# Fitting a nanobody to holo-[acyl-carrier-protein] synthase

A polar protein surface poses a chemical problem: a binder must displace water from it and replace the hydrogen bonds that water supplied. This site on holo-[acyl-carrier-protein] synthase from Bacilli mixes charged side chains, amides and exposed backbone with a modest hydrophobic patch. The binder is a nanobody (VHH) of 120 residues.

Target sequence: MIYGIGVDVTDLARIQAAQEKNSGFAVKILTPTELANYQQLDGRRAVEYLSGRFSAKESYSKAFGTGLGKVALQDVEILNNELGKPILTKHPFSGQAFVSISHSETLVFTEVILEKEGPERDDR

Starting binder: QVQLVESGGGMVQPGGSLRLSCAASGFSIRDDQMSWVRRAPGKGPEWVSVIAGEEGVISYADSVEGRFTISRDNAKNTLYLQMNSLKPEDTALYYCARSRSFGGRKTIYWGQGTQVTVSS

Backbone model:
């Protein structure tokens, strides 16, 4: 049963500018493991990674709850599996979480779906 | 000219402590991303910890969380790494690094490193 859906569109240039203005931007957004991966990237790939994680965490927050409290950026982690697919590896929702990340030349698009486990769980 | 000079390394027994220092010149550490990176024998570089931005946002690699503490003294323009509960796997050459981004590209300045050896 779907608990929530969140979507986000983020401008790559805006994220690039934010990181250049304040070097703490990426450190606030990324978990330690994400940050280690980000540190290995440069140029456009680094901007896409940071923007994708920022946007995905925005989508997660939108899916998680309007009025249920704020989701901390460090409580959500997206890592790539062995096939390169982004997976939510850390998040506060007790059910399943699914993420999709795609890019154009200037934008990143993300979607998060939260799904409650079967009928032994309460509804919303 | 940007310079980074690490010090404070040495030999220590497992469970011991060391405090590393990185004296910076040619720029203010307050504004930049400052990191500790280590290279163990025969291995590639491993990010350890970072402090960034005016507000001093901090992150640690999982392998050192709870044992290491990064800090900076902006008045002395010096970065520190307090290392507690040291393990043999912490043996490495420890570098101080400064990172800046312009147009999405990163420029990284490195020090010469200071050796930490944890053994009986």
């Amino acid at each position: 049963m779907i608990y929530g859906i969140g979507v986000d569109v983020t401008d790559l240039a805006r994220i690039q500018a934010a990181q250049e203005k304040n070097s703490g931007f990426a450190v606030k957004i990324l978990t330690p493991t994400e940050l280690a991966n980000y540190q290995q990237l440069d140029g456009r790939r680094a901007v896409e990674y940071l923007s994708g994680r920022f946007s995905a965490k925005e989508s997660y927050s939108k899916a998680f709850g309007t009025g249920l409290g704020k989701v901390a950026l460090q409580d959500v982690e997206i890592l790539n599996n062995e096939l390169g697919k982004p997976i939510l590896t850390k998040h506060p929702f007790s059910g399943q979480a699914f993420v999709s990340i795609s890019h154009s030349e200037t934008l990143v698009f993300t979607e998060v779906i939260l799904e409650k486990e079967g009928p032994e769980r309460d509804d919303r | 000219q940007v310079q980074l000079v690490e010090s404070g390394g040495g030999m220590v027994q497992p469970g011991g402590s060391l405090r590393l220092s990185c004296a910076a010149s040619g720029f203010s550490i307050r504004d930049d991303q400052m990191s500790w990176v280590r290279r163990a024998p025969g291995k590639g570089p491993e990010w350890v910890s970072v402090i960034a931005g005016e507000e001093g946002v901090i992150s640690y690699a999982d392998s050192v969380e709870g044992r290491f503490t990064i800090s900076r003294d902006n008045a002395k323009n010096t970065l520190y790494l307090q290392m507690n509960s040291l393990k043999p796997e912490d043996t490495a050459l420890y570098y101080c690094a400064r990172s800046r981004s312009f147009g999405g590209r990163k420029t990284i300045y490195w020090g010469q490193g200071t050796q930490v050896t944890v053994s009986s």

All structures and binding effects here are computed predictions, not experimental measurements. Numbering is sequential along each chain and follows no antibody scheme.

At the start, the binder's CDR1 and CDR2 loops meet target Ser23 and its surroundings, framework Trp47 rests on target Pro32, Leu35 and Ala36, and CDR3 reaches target Glu20 and the stretch from Tyr38 to Gly43. Each variant is built on, and compared with, the best design so far, called the incumbent.

## 1. Ser101 to Tyr and Phe102 to Arg

Both original CDR3 residues only graze target Glu20. The variant is predicted to gain affinity and becomes the incumbent, carrying both substitutions forward.

Tyr101 packs against target Gln19 and Tyr38, and binder Trp47 gains contact with target Gln39. Arg102 still only brushes Glu20. The tyrosine ring plausibly covers surface that serine cannot reach, but neither substitution's contribution is isolated.

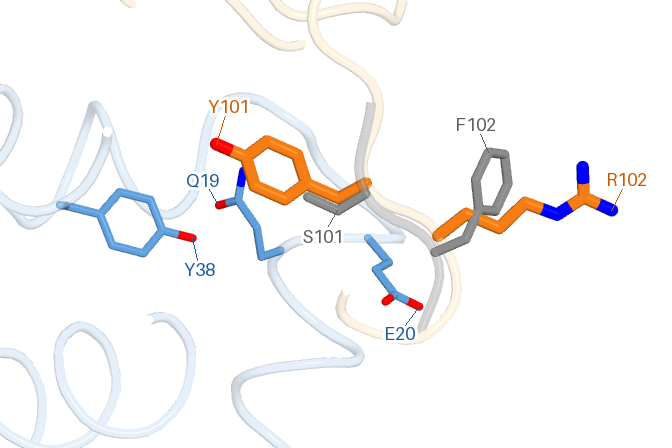
Ser101 to Tyr and Phe102 to Arg near target Gln19, Glu20 and Tyr38, with old side chains gray, new ones orange and target residues blue. Dashes in these pictures mark polar contacts in a single prediction; a bond that most other predictions lack is treated as absent in the text.

## 2. Asp31 to Ser and Val50 to Arg

Asp31 hydrogen-bonds through its backbone to target Ser23, and Val50 rests against target Val27. Compared with the incumbent, the pair is predicted to reduce affinity greatly and is dropped.

No reliable bound structure emerges. A likely cause is that arginine brings bulk and charge into a hydrophobic contact, though Ser31 may contribute.

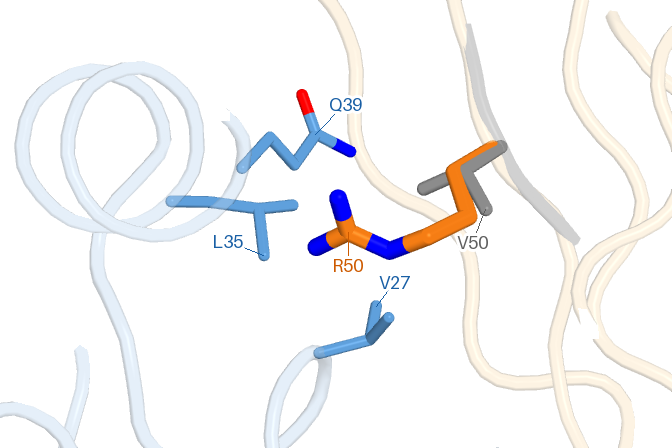
Val50 to Arg, overlaid on the earlier pose, near target Val27, Leu35 and Gln39.

## 3. Asp32 to Ser and Ser59 to Thr

Asp32 lightly touches target Ser23, while Ser59 skims target Val27, Pro32 and Leu35. Predicted affinity falls far below that of the incumbent, which stays.

The binder cannot be placed with confidence. Such faint original contacts do not explain so large a loss.

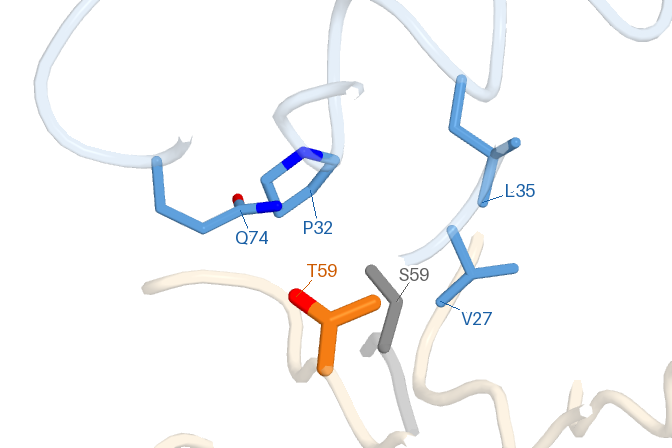
Ser59 to Thr near target Val27, Pro32 and Leu35.

## 4. Ala52 to Tyr

Ala52, in CDR2, sits against target Ser23. The variant is modelled as a far worse binder than the incumbent, so alanine stays.

Its binding geometry is uncertain, but the loss belongs to this substitution alone. A space that suits a methyl group probably cannot hold a phenol ring.

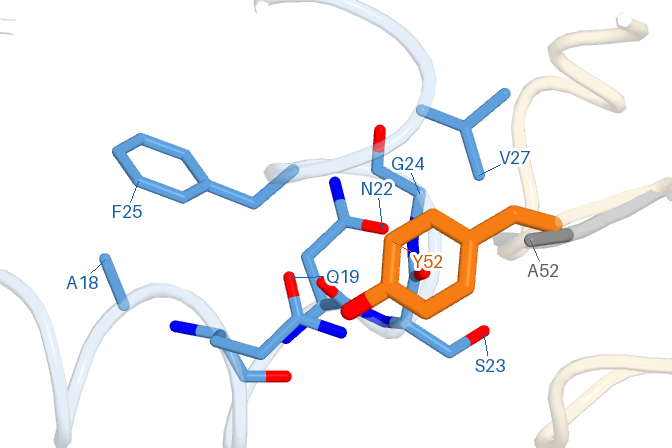
Ala52 to Tyr, overlaid on the earlier pose, near target Asn22, Ser23 and Gly24.

## 5. Val57 to Arg and Gly103 to His

Val57 lies against target Val27 and Lys28, and the Gly103 backbone hydrogen-bonds to target Glu20. Following these substitutions, the complex shows severely impaired predicted binding, and neither is kept.

No dependable pose results. Arginine may repel Lys28, or histidine may distort CDR3 where glycine allows a close approach.

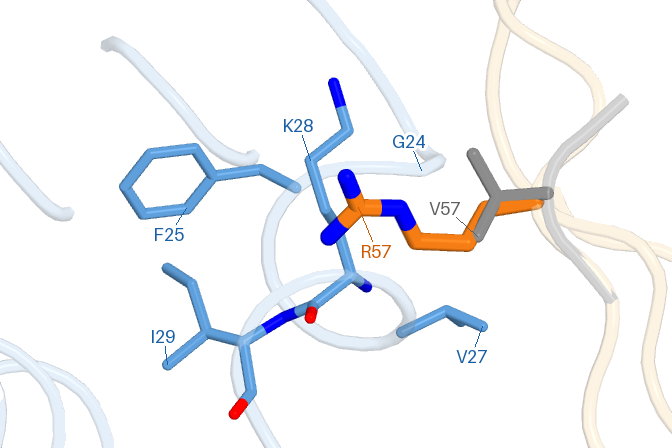
Val57 to Arg, overlaid on the earlier pose, near target Val27 and Lys28.

## 6. Ser99 to Thr

Ser99, in CDR3, has no persistent contact with the target. The variant is expected to gain affinity and becomes the incumbent.

Thr99 has none either, so contacts do not explain the gain. Its branched side chain might steady the loop.

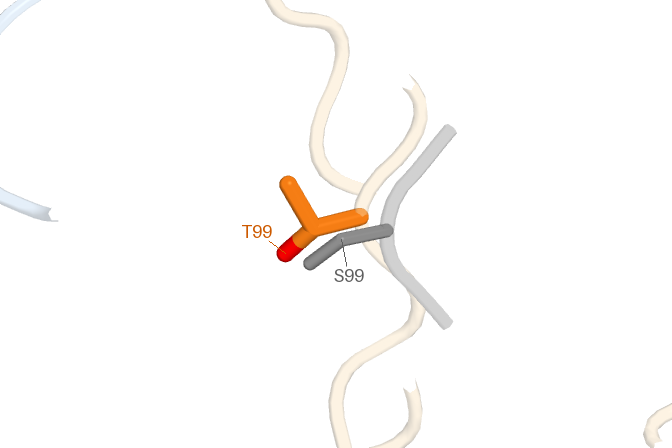
Ser99 to Thr, with no target residue near enough to draw.

## 7. Ala52 to Tyr and Gly103 to Gln

Ala52 contacts target Ser23, and Gly103 bonds through its backbone to target Glu20. Compared with the incumbent, the pair is predicted to reduce affinity sharply and is discarded.

The bound arrangement is unresolved. Tyr52 alone already causes a large loss, so we learn little about Gln103.

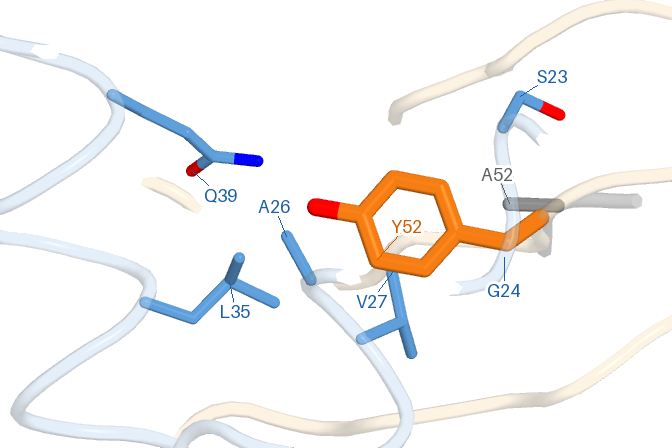
Ala52 to Tyr, overlaid on the earlier pose, near target Ser23, Gly24 and Val27.

## 8. Lys106 to Arg

In the incumbent, CDR3's Lys106 hydrogen-bonds to the backbone of target Gln39 and Leu41. It also packs against target Asp42 and bonds to it through its own backbone. Predicted affinity decreases with arginine, so lysine stays.

Arg106 keeps the hydrogen bonds but loses the packing. Since charge is conserved, the broader guanidinium group probably fits less well.

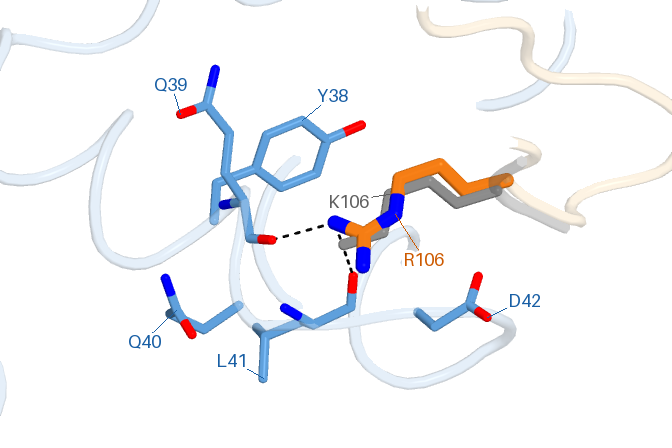
Lys106 to Arg near target Gln39, Leu41 and Asp42.

## 9. Gly104 to Lys

The backbone of Gly104, in CDR3, hydrogen-bonds to target Glu20 and to the backbone of target Gly43. The variant is computed to be a far worse binder than the incumbent and is set aside.

Lys104 keeps the Gly43 bond and packs there, but loses the Glu20 bond and brings positive charge close to target Arg44. Repulsion is a likely reason for the loss.

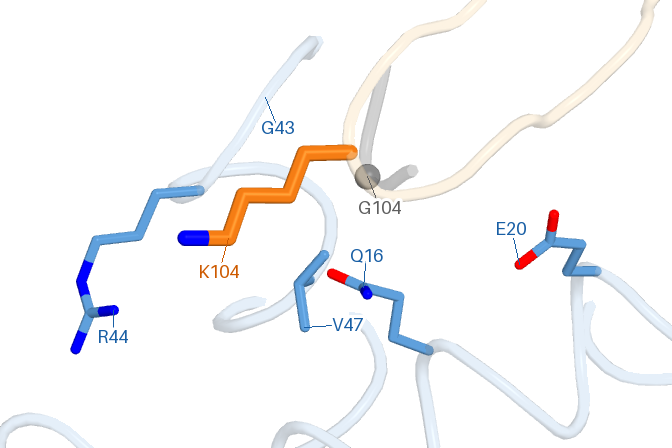
Gly104 to Lys near target Glu20, Gly43 and Arg44.

## 10. Ala52 to Tyr and Ser59 to Asp

Within CDR2, Ala52 meets target Ser23, and Ser59 just reaches target Val27, Pro32 and Leu35. Following these substitutions, modelled binding is greatly impaired, and the incumbent stands.

No convincing complex forms. Crowding by Tyr52 could suffice, leaving the effect of Asp59 unknown.

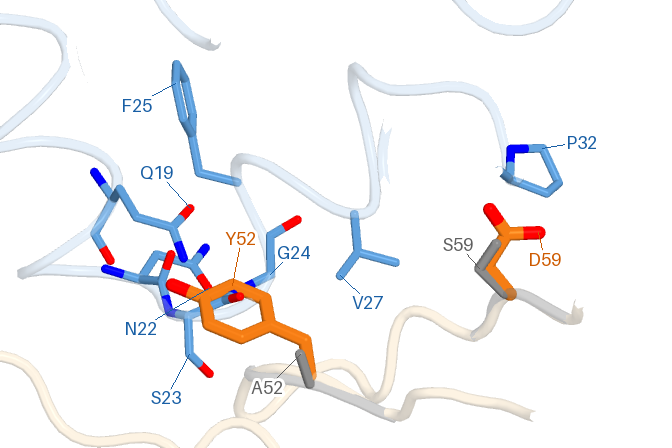
Ala52 to Tyr and Ser59 to Asp, overlaid on the earlier pose, near target Ser23, Val27 and Pro32.

## 11. Tyr101 to Gly

Tyr101 lies against target Gln19 and Tyr38. The variant is predicted to lose much affinity and is not kept.

Its placement becomes uncertain. Glycine removes the ring's packing and may also loosen CDR3, which would explain why the starting serine supports a defined pose while glycine does not.

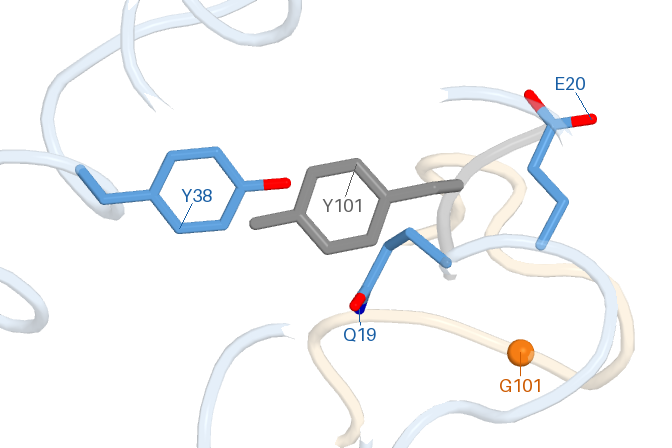
Tyr101 to Gly, overlaid on the earlier pose, near target Gln19, Glu20 and Tyr38.

## 12. Gln33 to His and Val57 to Trp

Gln33, in CDR1, now only grazes target Gln19, Ser23 and Gln39, while Val57 packs against target Val27 and Lys28. Compared with the incumbent, the pair is predicted to reduce affinity greatly and is dropped.

There is no trustworthy pose to inspect. Tryptophan may be too large for valine's place, but His33 could also be responsible.

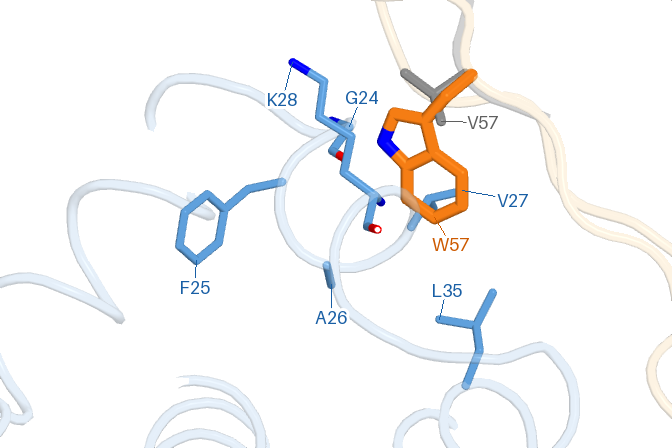
Val57 to Trp, overlaid on the earlier pose, near target Val27 and Lys28.

## 13. Tyr101 to Arg and Gly104 to Met

Tyr101 contacts target Gln19 and Tyr38, and the Gly104 backbone bonds to target Glu20 and Gly43. Predicted affinity increases relative to the incumbent, and both substitutions are carried forward.

Arg101 packs against target Tyr38, hydrogen-bonds to it, and also bonds to the backbone of Tyr38 and Leu41. Met104 gives up the Glu20 bond, keeps the Gly43 bond, and lies against target Gly43 and Arg44. Elsewhere, binder Glu55 gains packing with target Lys28, and binder Arg102 with target Glu20.

Arginine's hydrogen-bond donors suit exposed backbone carbonyls, and neutral methionine can approach Arg44 without the repulsion suspected for lysine. Either or both may account for the gain.

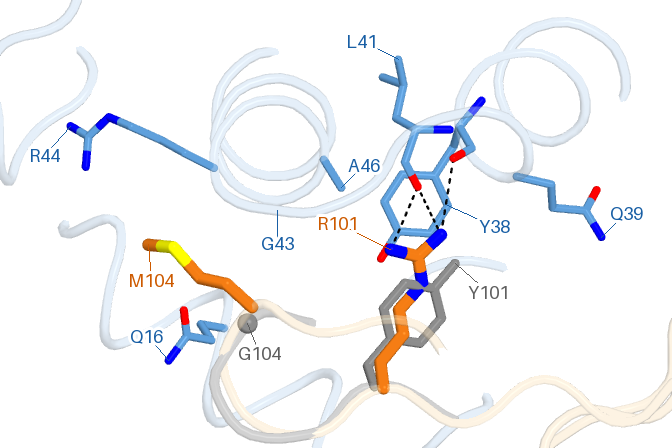
Tyr101 to Arg and Gly104 to Met near target Tyr38, Leu41, Gly43 and Arg44.

## 14. Arg101 to Ser and Met104 to Gly

These substitutions restore the starting residues where Arg101 engages target Tyr38 and Leu41, and Met104 covers target Gly43 and Arg44. The variant is modelled as a far worse binder than the incumbent, which stays.

Ser101 merely brushes target Glu20. Gly104 regains its Glu20 bond, and binder Gln33 bonds to target Gln39. However, binder Arg102 loses its Glu20 packing, and binder Lys106 its bond to the Gln39 backbone. The recovered bonds apparently cannot replace what the long side chains provide.

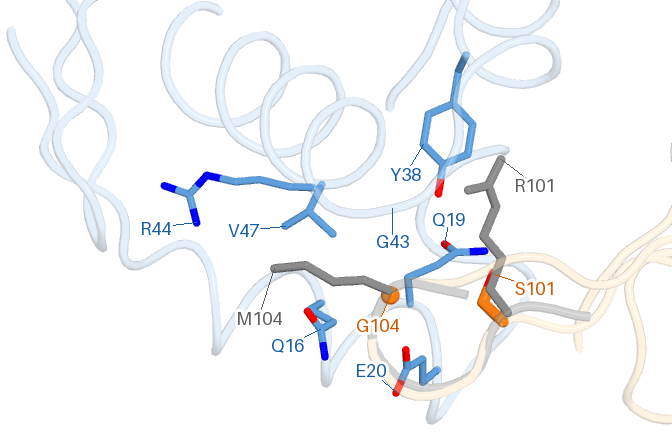
Arg101 to Ser and Met104 to Gly near target Glu20, Tyr38, Gly43 and Arg44.

## 15. Arg101 to Asp and Lys106 to His

Arg101 bonds to the target backbone at Tyr38 and Leu41, and Lys106 at Gln39 and Leu41. Following these substitutions, predicted binding is severely impaired, and neither is retained.

The binder finds no well-defined position. Aspartate cannot donate hydrogen bonds to carbonyls, and histidine has less reach than lysine, so both plausibly weaken this grip.

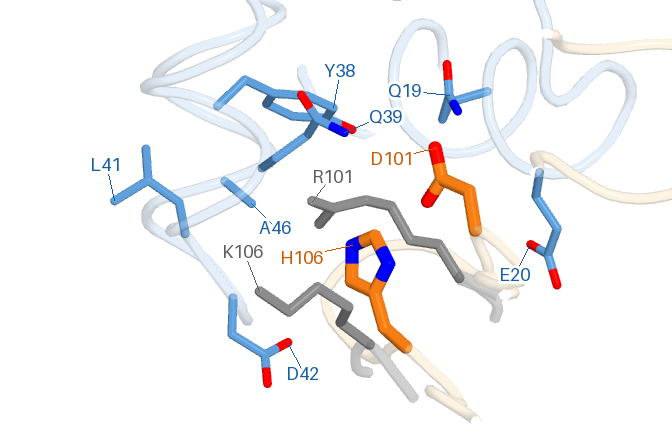
Arg101 to Asp and Lys106 to His, overlaid on the earlier pose, near target Tyr38, Gln39, Leu41 and Asp42.

## 16. Gln33 to His and Gly53 to Ser

Gln33 lightly touches target Ser23 and Gln39, and CDR2's Gly53 bonds through its backbone to Ser23. The variant is expected to lose a great deal of affinity and is discarded.

No reliable pose emerges. A side chain at 53 may disturb the close approach to Ser23, although His33, shared with variant 12, is also a suspect.

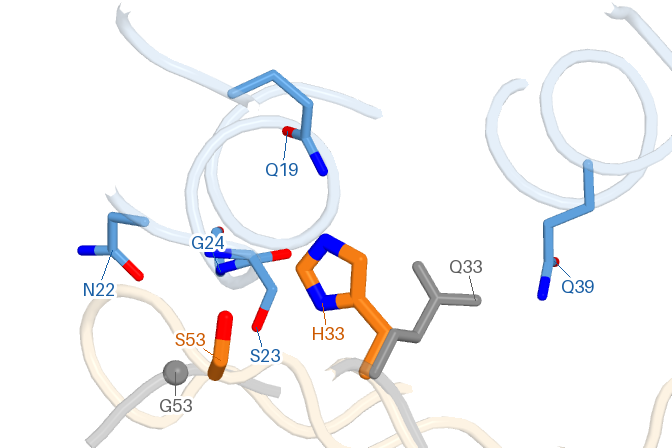
Gln33 to His and Gly53 to Ser, overlaid on the earlier pose, near target Ser23 and Gln39.

## 17. Gln33 to Leu and Lys106 to His

Gln33 skims target Ser23 and Gln39, while Lys106 holds target Gln39, Leu41 and Asp42. Compared with the incumbent, the pair is predicted to reduce affinity sharply and is dropped.

The complex is poorly defined. Leucine removes a polar group, and histidine may fall short of the target backbone, but these effects cannot be separated.

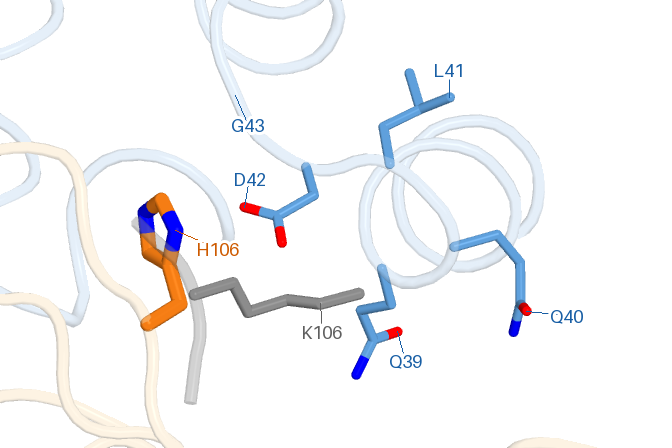
Lys106 to His, overlaid on the earlier pose, near target Gln39, Leu41 and Asp42.

## 18. Met104 to Gly and Lys106 to Arg

Met104 rests on target Gly43 and Arg44, beside the contacts of Lys106 with target Gln39, Leu41 and Asp42. Predicted affinity drops far below that of the incumbent, which remains.

The variant cannot be positioned confidently. Arg106 is unfavorable alone in variant 8, and removing methionine's packing probably adds to that cost.

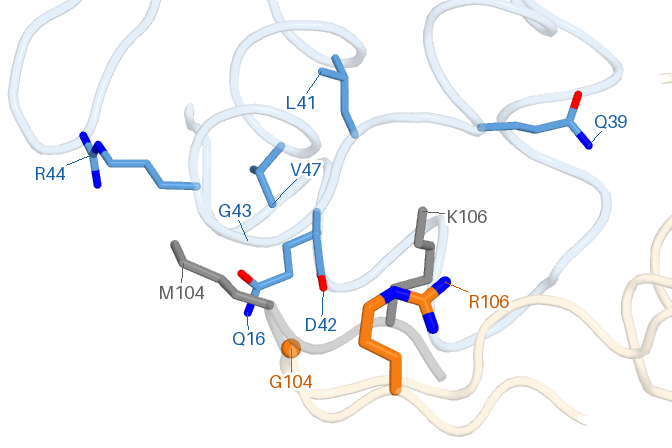
Met104 to Gly and Lys106 to Arg, overlaid on the earlier pose, near target Asp42, Gly43 and Arg44.

## What this target asks of a binder

The best design is variant 13, which carries Ser99 to Thr, Ser101 to Arg, Phe102 to Arg and Gly104 to Met. It is predicted to bind far better than the start, with a confidently modelled interface.

Final binder: QVQLVESGGGMVQPGGSLRLSCAASGFSIRDDQMSWVRRAPGKGPEWVSVIAGEEGVISYADSVEGRFTISRDNAKNTLYLQMNSLKPEDTALYYCARTRRRGMRKTIYWGQGTQVTVSS

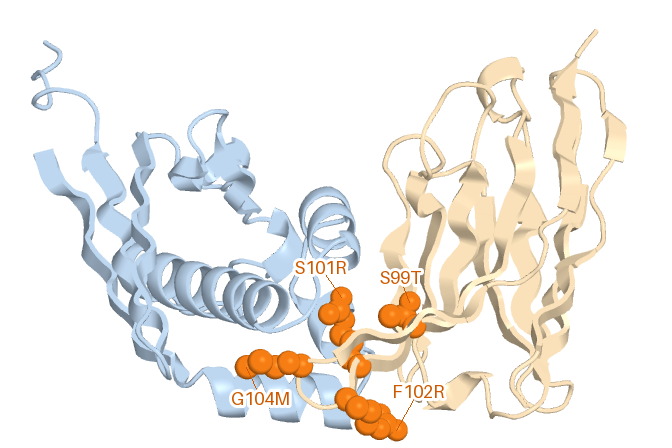
The final complex, with the target pale blue, the binder pale orange and side chains that differ from the start as orange spheres.

In CDR3, the predictions favor long hydrogen-bond donors, Arg101 and Lys106, facing the target backbone at Tyr38, Gln39 and Leu41. Alongside them, neutral Met104 covers target Gly43 and Arg44, while Arg102 and the Gly103 backbone meet target Glu20. Threonine is favored over serine at 99, presumably for an indirect reason.

In CDR2, the predictions favor keeping small Ala52 and Gly53 against target Ser23, and compact, hydrophobic Val50 and Val57 against target Val27. Binder Glu55 forms a salt bridge with target Lys28, and framework Trp47 covers target Pro32, Leu35 and Gln39, though neither position is varied.

The clearest things to avoid, each predicted from a single substitution, are a bulky ring at 52, glycine at 101, lysine at 104 and, less severely, arginine at 106. Large residues at 50, 57 and 103, and replacements for Gln33, also look unfavorable, but that evidence comes only from paired substitutions.